The target was a Calx-beta domain of human FRAS1-related extracellular matrix protein 2.

Target sequence: TLIRIRDDADKTVIKFGETKFSVTEPKEPGESVVIRIPVIRQGDTSKVSIVRVHTKDGSATSGEDYHPVSEEIEFKEGETQHVVEIEVTFDGVREMREAFTVHLK

Starting minibinder: RRLRLRGVNPNTLLIMRPRYGLITFRLEEVGDGEVELVVHAFVPDDPDAEPTDEDFEFAARIIAAAQ

Predicted complex (target, then binder):
């Protein structure tokens, strides 16, 4: 039986992807949009990787302005992309900027 | 517009409602411990709208506070 020593030069990198979202503009106030955020893995993709995606309130409030996310994403052997969906609600106050952040850990 | 931040995890996205539409900001590593705030996606209600300096400044404050 031939035993091979694996060449393991590449690092695993997990990050938010740069592919643009497809977002349908809501037609009525109070309608939601779903943002599809790609999370990609580059480098060594041969093993299982687990990352945590979570949202954090800024001036935008979870439950009122968006649906919060806190979940683990598992990249199975060979997988390079997952999509995280975040639902954002447009409220009736158009003069205020509201924002929240999304983190990978 | 080029706004740079220090002490910020580059694996952060900011999603913002400006007065109209939706902006997503991402962070791009530019070396020496700095990241640059970059518009990732802009879906305006008004097709002629562009992100403003105030949008960038607001985003930077929220990102800094989230660290």
């Amino acid at each position: 039986t031939l035993i091979r020593i694996r060449d393991d030069a590449d690092k695993t990198v997990i990050k938010f992807g740069e592919t643009k979202f497809s977002v349908t503009e809501p037609k009525e106030p109070g309608e939601s949009v779903v943002i599809r955020i790609p999370v990609i893995r580059q480098g060594d993709t041969s093993k299982v990787s687990i990352v945590r995606v979570h949202t954090k309130d800024g001036s935008a409030t979870s439950g009122e302005d968006y649906h919060p996310v806190s979940e683990e994403i598992e990249f199975k052997e060979g997988e390079t992309q997952h999509v995280v969906e975040i639902e954002v609600t447009f409220d009736g106050v158009r003069e205020m900027r509201e924002a929240f952040t999304v983190h990978l850990k | 517009r080029r706004l740079r931040l220090r002490g910020v995890n580059p694996n952060t996205l900011l999603i913002m409602r400006p007065r109209y539409g939706l902006i997503t900001f991402r962070l791009e590593e530019v070396g020496d411990g700095e990241v640059e705030l970059v518009v990732h996606a802009f879906v305006p209600d008004d097709p002629d709208a562009e992100p403003t300096d105030e949008d960038f400044e607001f985003a930077a404050r929220i990102i800094a506070a989230a660290q």

All structures and effects below were predicted rather than measured, and real binding may differ.

Step 1 applied I15R+M16K+R17E to the starting binder, the initial reference. On the binder's second strand, I15 had packed against target I35 and F100, M16 had touched target R97 and A99, and R17 had formed a salt bridge with target D91. Predicted binding was greatly reduced. The complex could no longer be modelled reliably. Placing a charge among hydrophobic residues and setting an acid opposite D91 were both plausible causes.

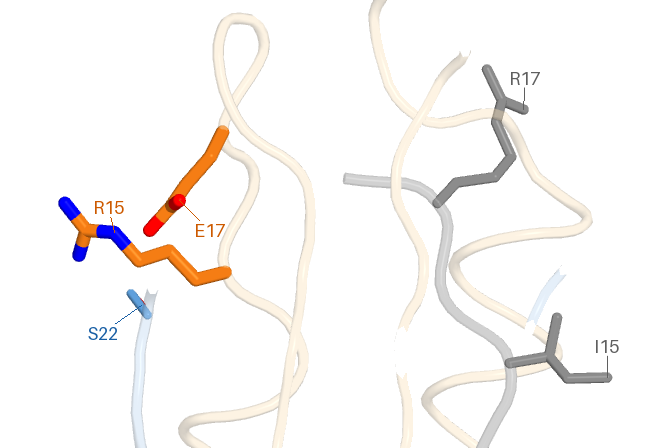
I15R and R17E near target S22, with the old binder overlaid on the new pose; old side chains are gray, new ones orange and target residues blue. Throughout, dashed lines are the polar contacts of just the one model drawn; the description keeps to bonds found in a majority of the models.

Step 2 made the substitution Q67N at the binder's C terminus, where glutamine had only grazed target H103. The predicted effect was neutral. The shorter amide was just as marginal there, suggesting that this side chain contributed little.

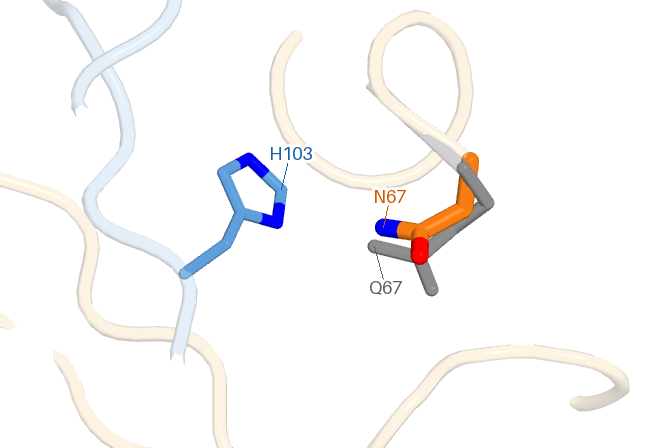
Q67N beside target H103.

Step 3 combined I15Y+H40T+D45N. Besides its hydrophobic contacts, I15 had paired with the backbone of target F100; H40 had touched target E18, T19 and F21, and D45 had formed a salt bridge with target R94. Predicted binding was essentially unchanged. Y15 hydrogen-bonded to target R97 and T40 to target T19, while N45 lost the salt bridge. The new polar contacts may have offset the losses.

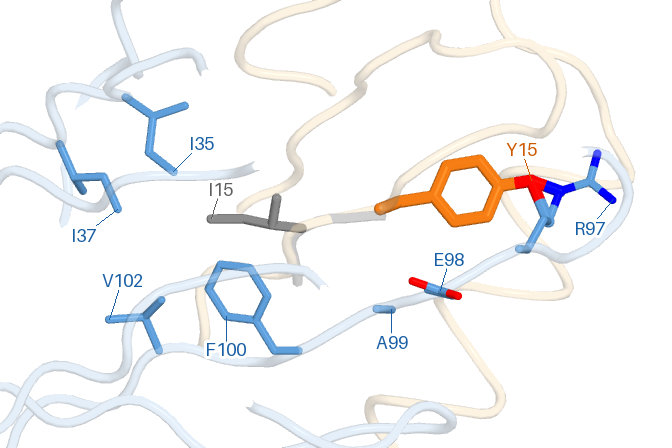
I15Y with target I35, R97 and F100.

In step 4, T12Q+M16K+P44R replaced a threonine resting on target T101, the methionine beside target R97 and A99, and a loop proline without a stable partner. The predicted effect was negative. The binder shifted, bringing Q12 against target F16 and I37. K16 formed a salt bridge with target D65 but approached the positive target R94, and R44 paired with target E25. Positions 12 and 16 took over the backbone bonds of 13 and 17, suggesting that the strand had slipped into a less favorable register.

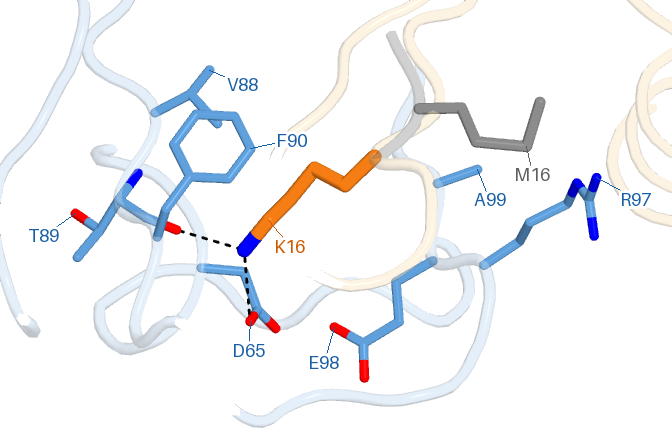
M16K with target D65, V88 and F90.

Step 5 tested L22M on the third strand, where leucine had contacted target I35. Predicted binding remained about the same. Methionine kept that contact and also reached target V88 and F90, so added hydrophobic reach here appeared to bring no net benefit.

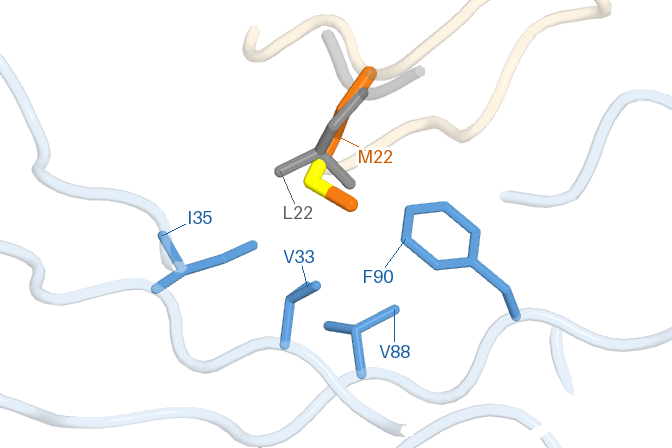
L22M among target I35, V88 and F90.

Step 6 introduced N11W+T12I+D55Q. N11 had hydrogen-bonded to the backbones of target I14 and L104 and touched target K15, T12 had met target T101, and D55 had paired with target R97. Predicted binding was reduced. W11 retained only its L104 contacts and Q55 had no lasting partner, although I12 added target H103. Loss of the asparagine's hydrogen bond to I14, the salt bridge, or both could account for the decline.

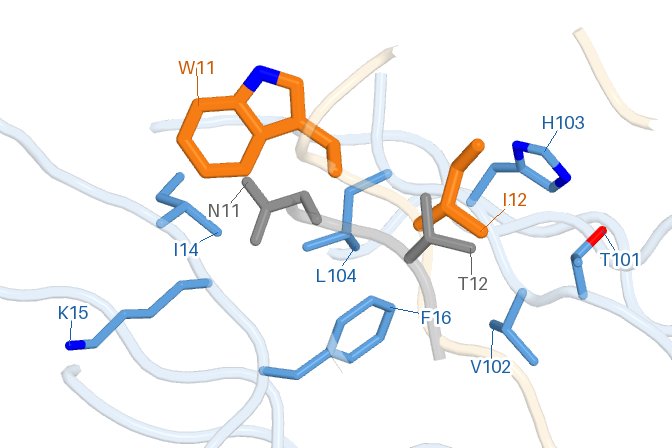
N11W and T12I with target I14, T101, H103 and L104.

Step 7 changed the leucine facing target I35 by L22V. The predicted effect was negligible. Valine touched target F90 instead, and together with step 5 this suggested that the position accepted aliphatic side chains of different sizes.

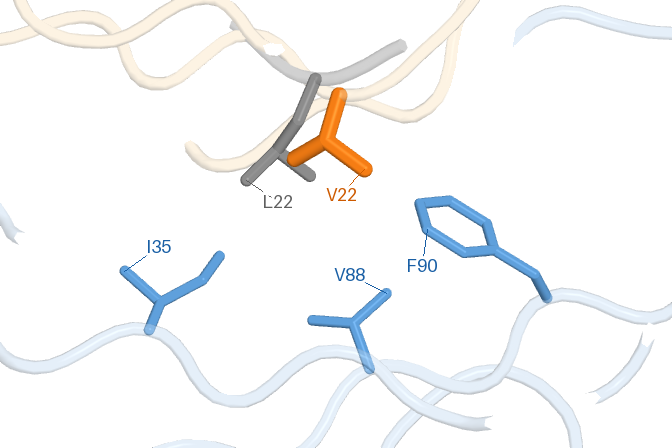
L22V with target I35, V88 and F90.

Step 8 made T12L+I15F+F58Y. T12 had lain against target T101, I15 against target I35 and F100, and the helix residue F58 against target R97 and A99. Predicted binding was about unchanged. F15 kept the backbone pairing and extended to target F21 and V88, L12 added target H103, and the Y58 hydroxyl bonded to target S59. The hydrophobic patch seemed to have room for a ring, but binder N11 lost its bonds to target I14 and L104, perhaps cancelling any gain.

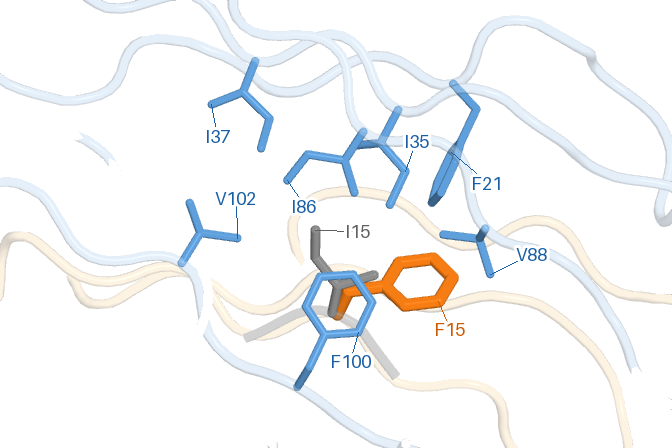
I15F among target F21, I35, V88 and F100.

Step 9 comprised L5F+M16V+F58Y. L5 had made no consistent target contact, whereas M16 and F58 had both covered target R97 and A99. The substitutions had a negative predicted effect. F5 stayed off the interface, V16 lost A99, and Y58 again bonded to target S59. Binder L14 also lost its packing against target A99 and T101. Looser packing along the strand was a possible cause, as was an internal effect of F5.

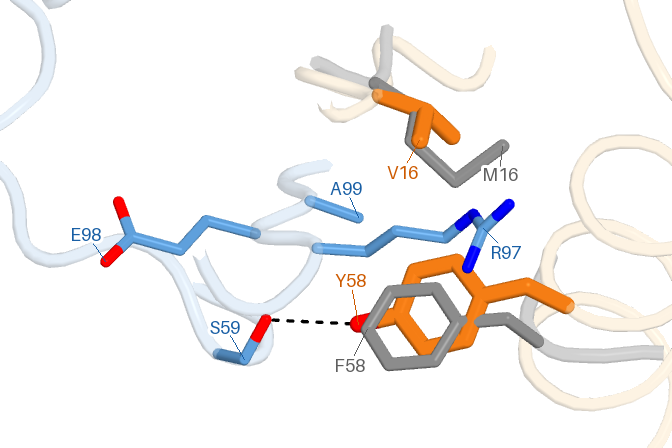
M16V and F58Y with target S59, R97 and A99.

Step 10 made H40N, still in the starting design. This fourth-strand histidine had leaned on target E18 and F21 and hydrogen-bonded to the backbone of target T19. Predicted binding was improved, and the variant became the reference. N40 both touched and hydrogen-bonded to T19, while binder V43 gained contact with target E25. The compact amide may have fitted this polar loop better than the ring did. Threonine had made a similar bond without a net gain in step 3, though alongside other substitutions.

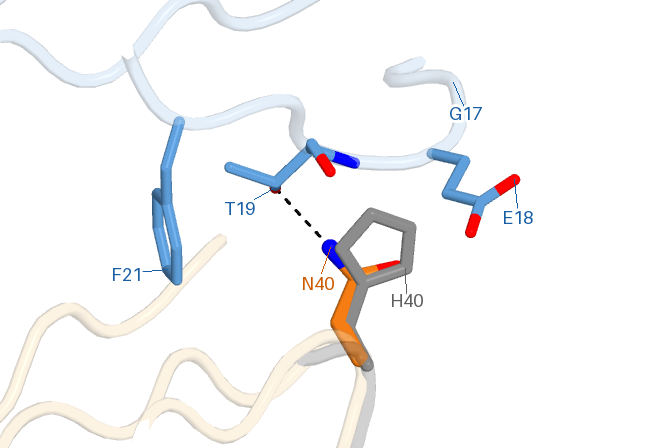
H40N beside target E18, T19 and F21.

Step 11 added P18S+L22R+V39P. In the new reference, P18 had only skimmed target R94, M96 and R97, L22 had contacted target F21, I35 and F90, and V39 had lacked a stable target partner. The predicted effect was positive, and all three were carried forward. R22 lay against target F21 and V33, presumably through its aliphatic stem, while S18 and P39 made little or no contact. Binder I15 gained target F90, and binder T24 bonded to target T19. A subtle change in strand geometry was possible, but no single substitution could be credited.

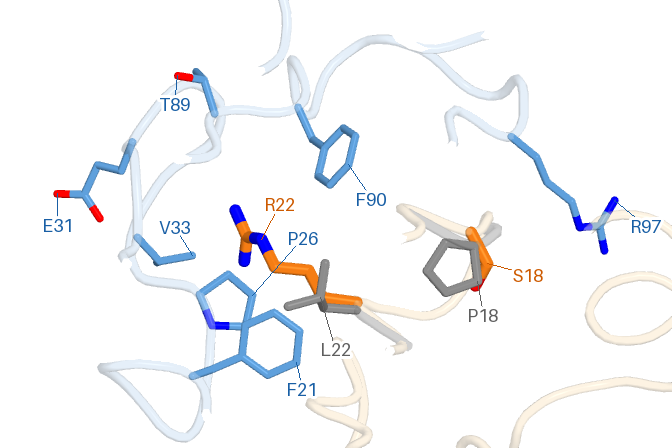
P18S and L22R with target F21, V33, F90 and R97.

Step 12 tested N11I alone, at the asparagine that bonded to the backbones of target I14 and L104. Predicted binding was sharply reduced. Isoleucine still touched target K15 and L104, but both hydrogen bonds were gone. As in step 6, a hydrophobic side chain apparently could not replace the amide at this end of the paired strand. The bonds were probably not the whole explanation, since steps 3 and 8 had lost them without a net cost.

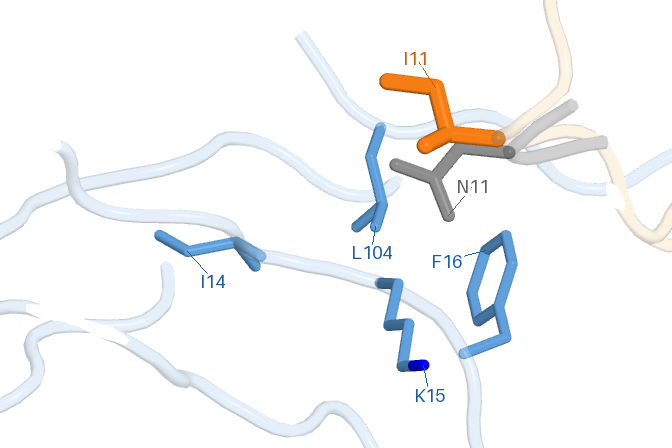
N11I with target I14, K15 and L104.

In step 13, N40L+V43N+F58H altered the asparagine bonded to target T19, a valine on target F21 and T24, and the ring over target R97 and A99. The predicted effect was neutral. L40 made only glancing contacts, but N43 hydrogen-bonded to target V23 and E25, and H58 to target S59. These bonds may have compensated for the one lost at position 40.

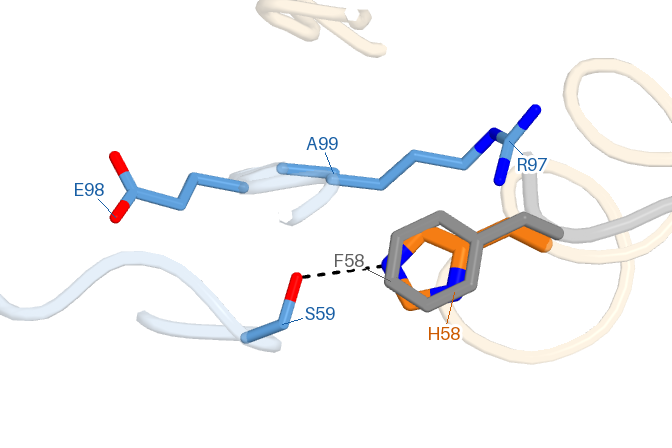
F58H with target S59, R97 and A99.

Step 14 introduced L13S+R22L+E54Y. L13 had packed against target F16, T19 and I37, R22 had met target F21 and V33, and E54 had scarcely reached target R97. Predicted binding was effectively unchanged. S13 kept F16 and the backbone bond to target V102, L22 added target I35, V88 and F90, and Y54 rested on R97. Either bulk at position 13 was dispensable or the added packing made up for it.

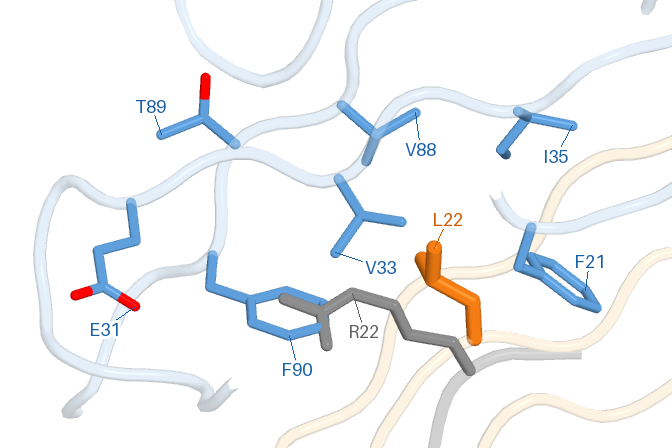
R22L among target F21, V33, I35 and F90.

Step 15 made I15E+T24F+E54W. I15 had sat among target I35, F90 and F100, binder T24 had engaged target T19 and F21, and E54 had been at the fringe of target R97. The predicted effect was strongly negative. No dependable binding arrangement emerged. As in step 1, burying a charge at position 15 was a likely penalty, although the two new aromatic side chains could also have interfered.

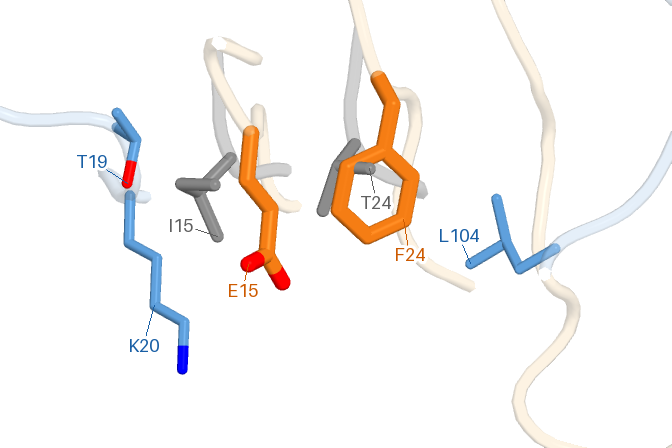
I15E and T24F near target T19, K20 and L104, with the old binder overlaid on the new pose.

Step 16 combined I15M+R17M+T24N. Along with the same isoleucine and threonine, it replaced R17, which had touched target F90 and paired with the backbone of target E98. Predicted binding was greatly reduced. The binder's placement was too uncertain for contacts to explain the result. No charge had been added, so the loss of two strand-favoring, beta-branched residues or of the arginine may have been responsible.

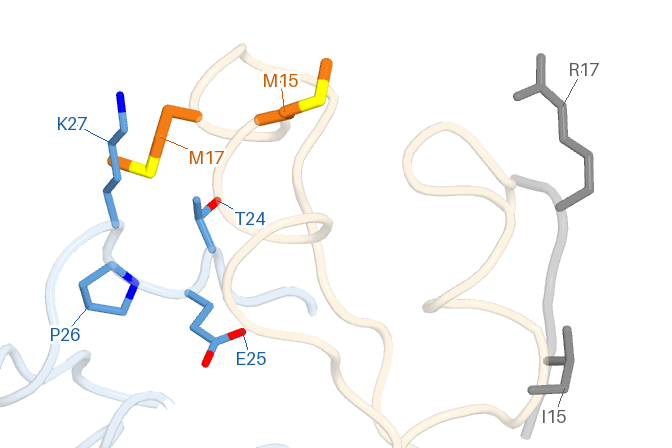
I15M and R17M near target T24, E25, P26 and K27, with the old binder overlaid on the new pose.

Step 17 applied L13A+R22L+V43A. L13 had contacted target F16, T19 and I37, R22 target F21 and V33, and V43 target F21 and T24. Predicted binding was slightly improved, making this the reference. A13 touched F16 and F21 and preserved the backbone bond to target V102, L22 met target F90, and A43 left the interface. Binder L14 regained target T101 and binder I15 gained F21, although binder T24 and N40 lost their bonds to T19. Smaller side chains may have let the central strand settle differently, but their individual effects were unresolved.

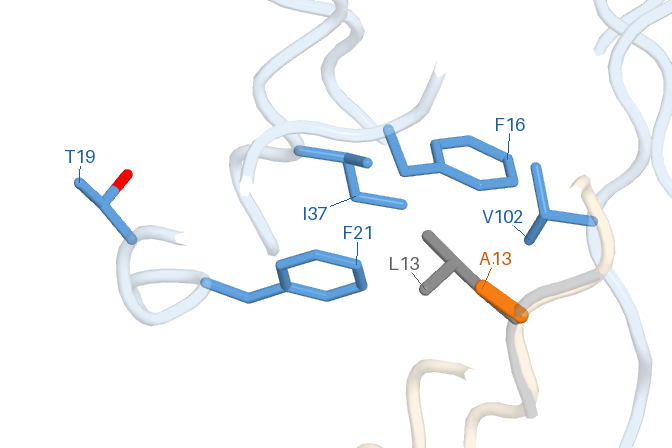
L13A with target F16, F21, I37 and V102.

Step 18 tested T12V+F42V+E54D. In this reference, T12 had rested on target T101, F42 had covered target S22 and V23, and E54 had formed a salt bridge with target R97. There was no appreciable predicted effect. V12 added target H103, V42 paired with the V23 backbone and touched target I35, and the shorter D54 hardly reached R97. The gains on the strands possibly balanced the lost salt bridge.

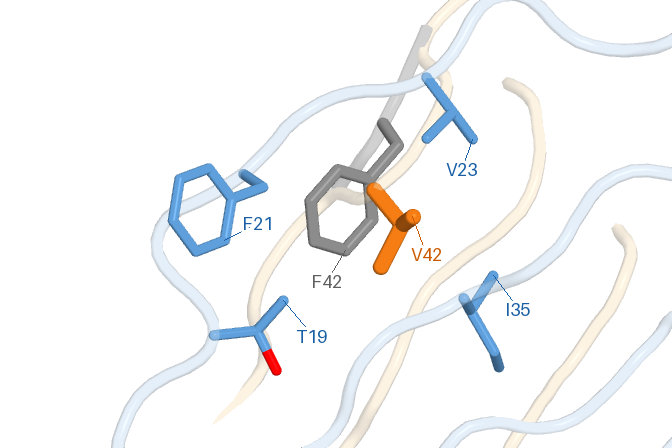
F42V with target F21, V23 and I35, with the old binder overlaid on the new pose.

Step 19 made A13L+R26Q+F42A. A13 had touched target F16 and F21, R26 had lain along target E18 and F21 while bonding to the E18 backbone, and F42 had met target S22 and V23. Predicted binding stayed about unchanged. L13 recovered target T19 and I37, Q26 hydrogen-bonded to target G17 and T19, and A42 lost contact. This suggested that the loop accepted different polar partners and that size at position 13 was not decisive.

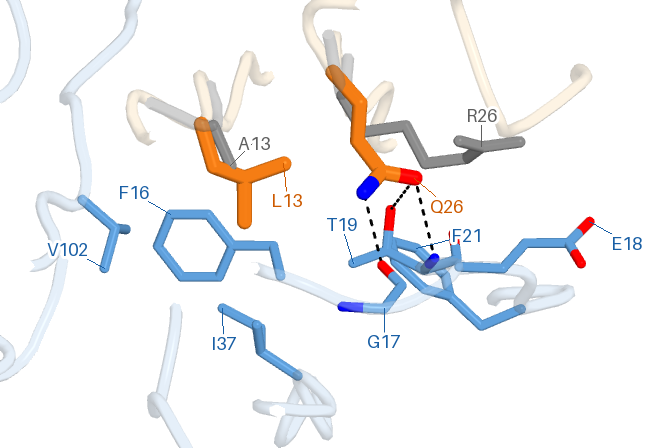
A13L and R26Q with target F16, G17, T19 and I37.

The best design was the reference from step 17, which carried L13A+P18S+V39P+H40N+V43A, with position 22 restored to leucine. Its predicted binding was greatly improved over the start, and its interface was modelled with confidence.

Final minibinder: RRLRLRGVNPNTALIMRSRYGLITFRLEEVGDGEVELVPNAFAPDDPDAEPTDEDFEFAARIIAAAQ

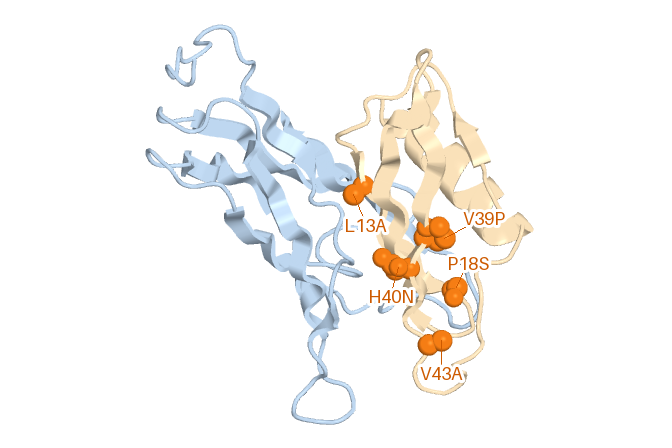
The final complex, with the target pale blue, the binder pale orange and side chains that differ from the start as orange spheres.

Overall, the predictions favored a binder that paired its backbone with target L104, V102, F100 and E98 through positions 11, 13, 15 and 17. Asparagine was preferred at 11. Position 15 suited a hydrophobic residue against target F21, I35, F90 and F100, with isoleucine retained and aromatic rings tolerated. M16 and R17 were best kept, although neither was changed alone. Positions 13 and 22 accepted a range of side chains. Near target residues 18 to 21, the predictions favored polar binder residues at 24, 26 and 40, and H40N was the only substitution to improve predicted binding by itself. On the helix, an aromatic residue at 58 and acidic residues at 54 and 55 complemented target R97. The predictions argued against a hydrophobic residue at 11 and, less directly because the substitutions came in groups, against charge at 15, lysine or valine at 16, and replacement of binder R17 or T24.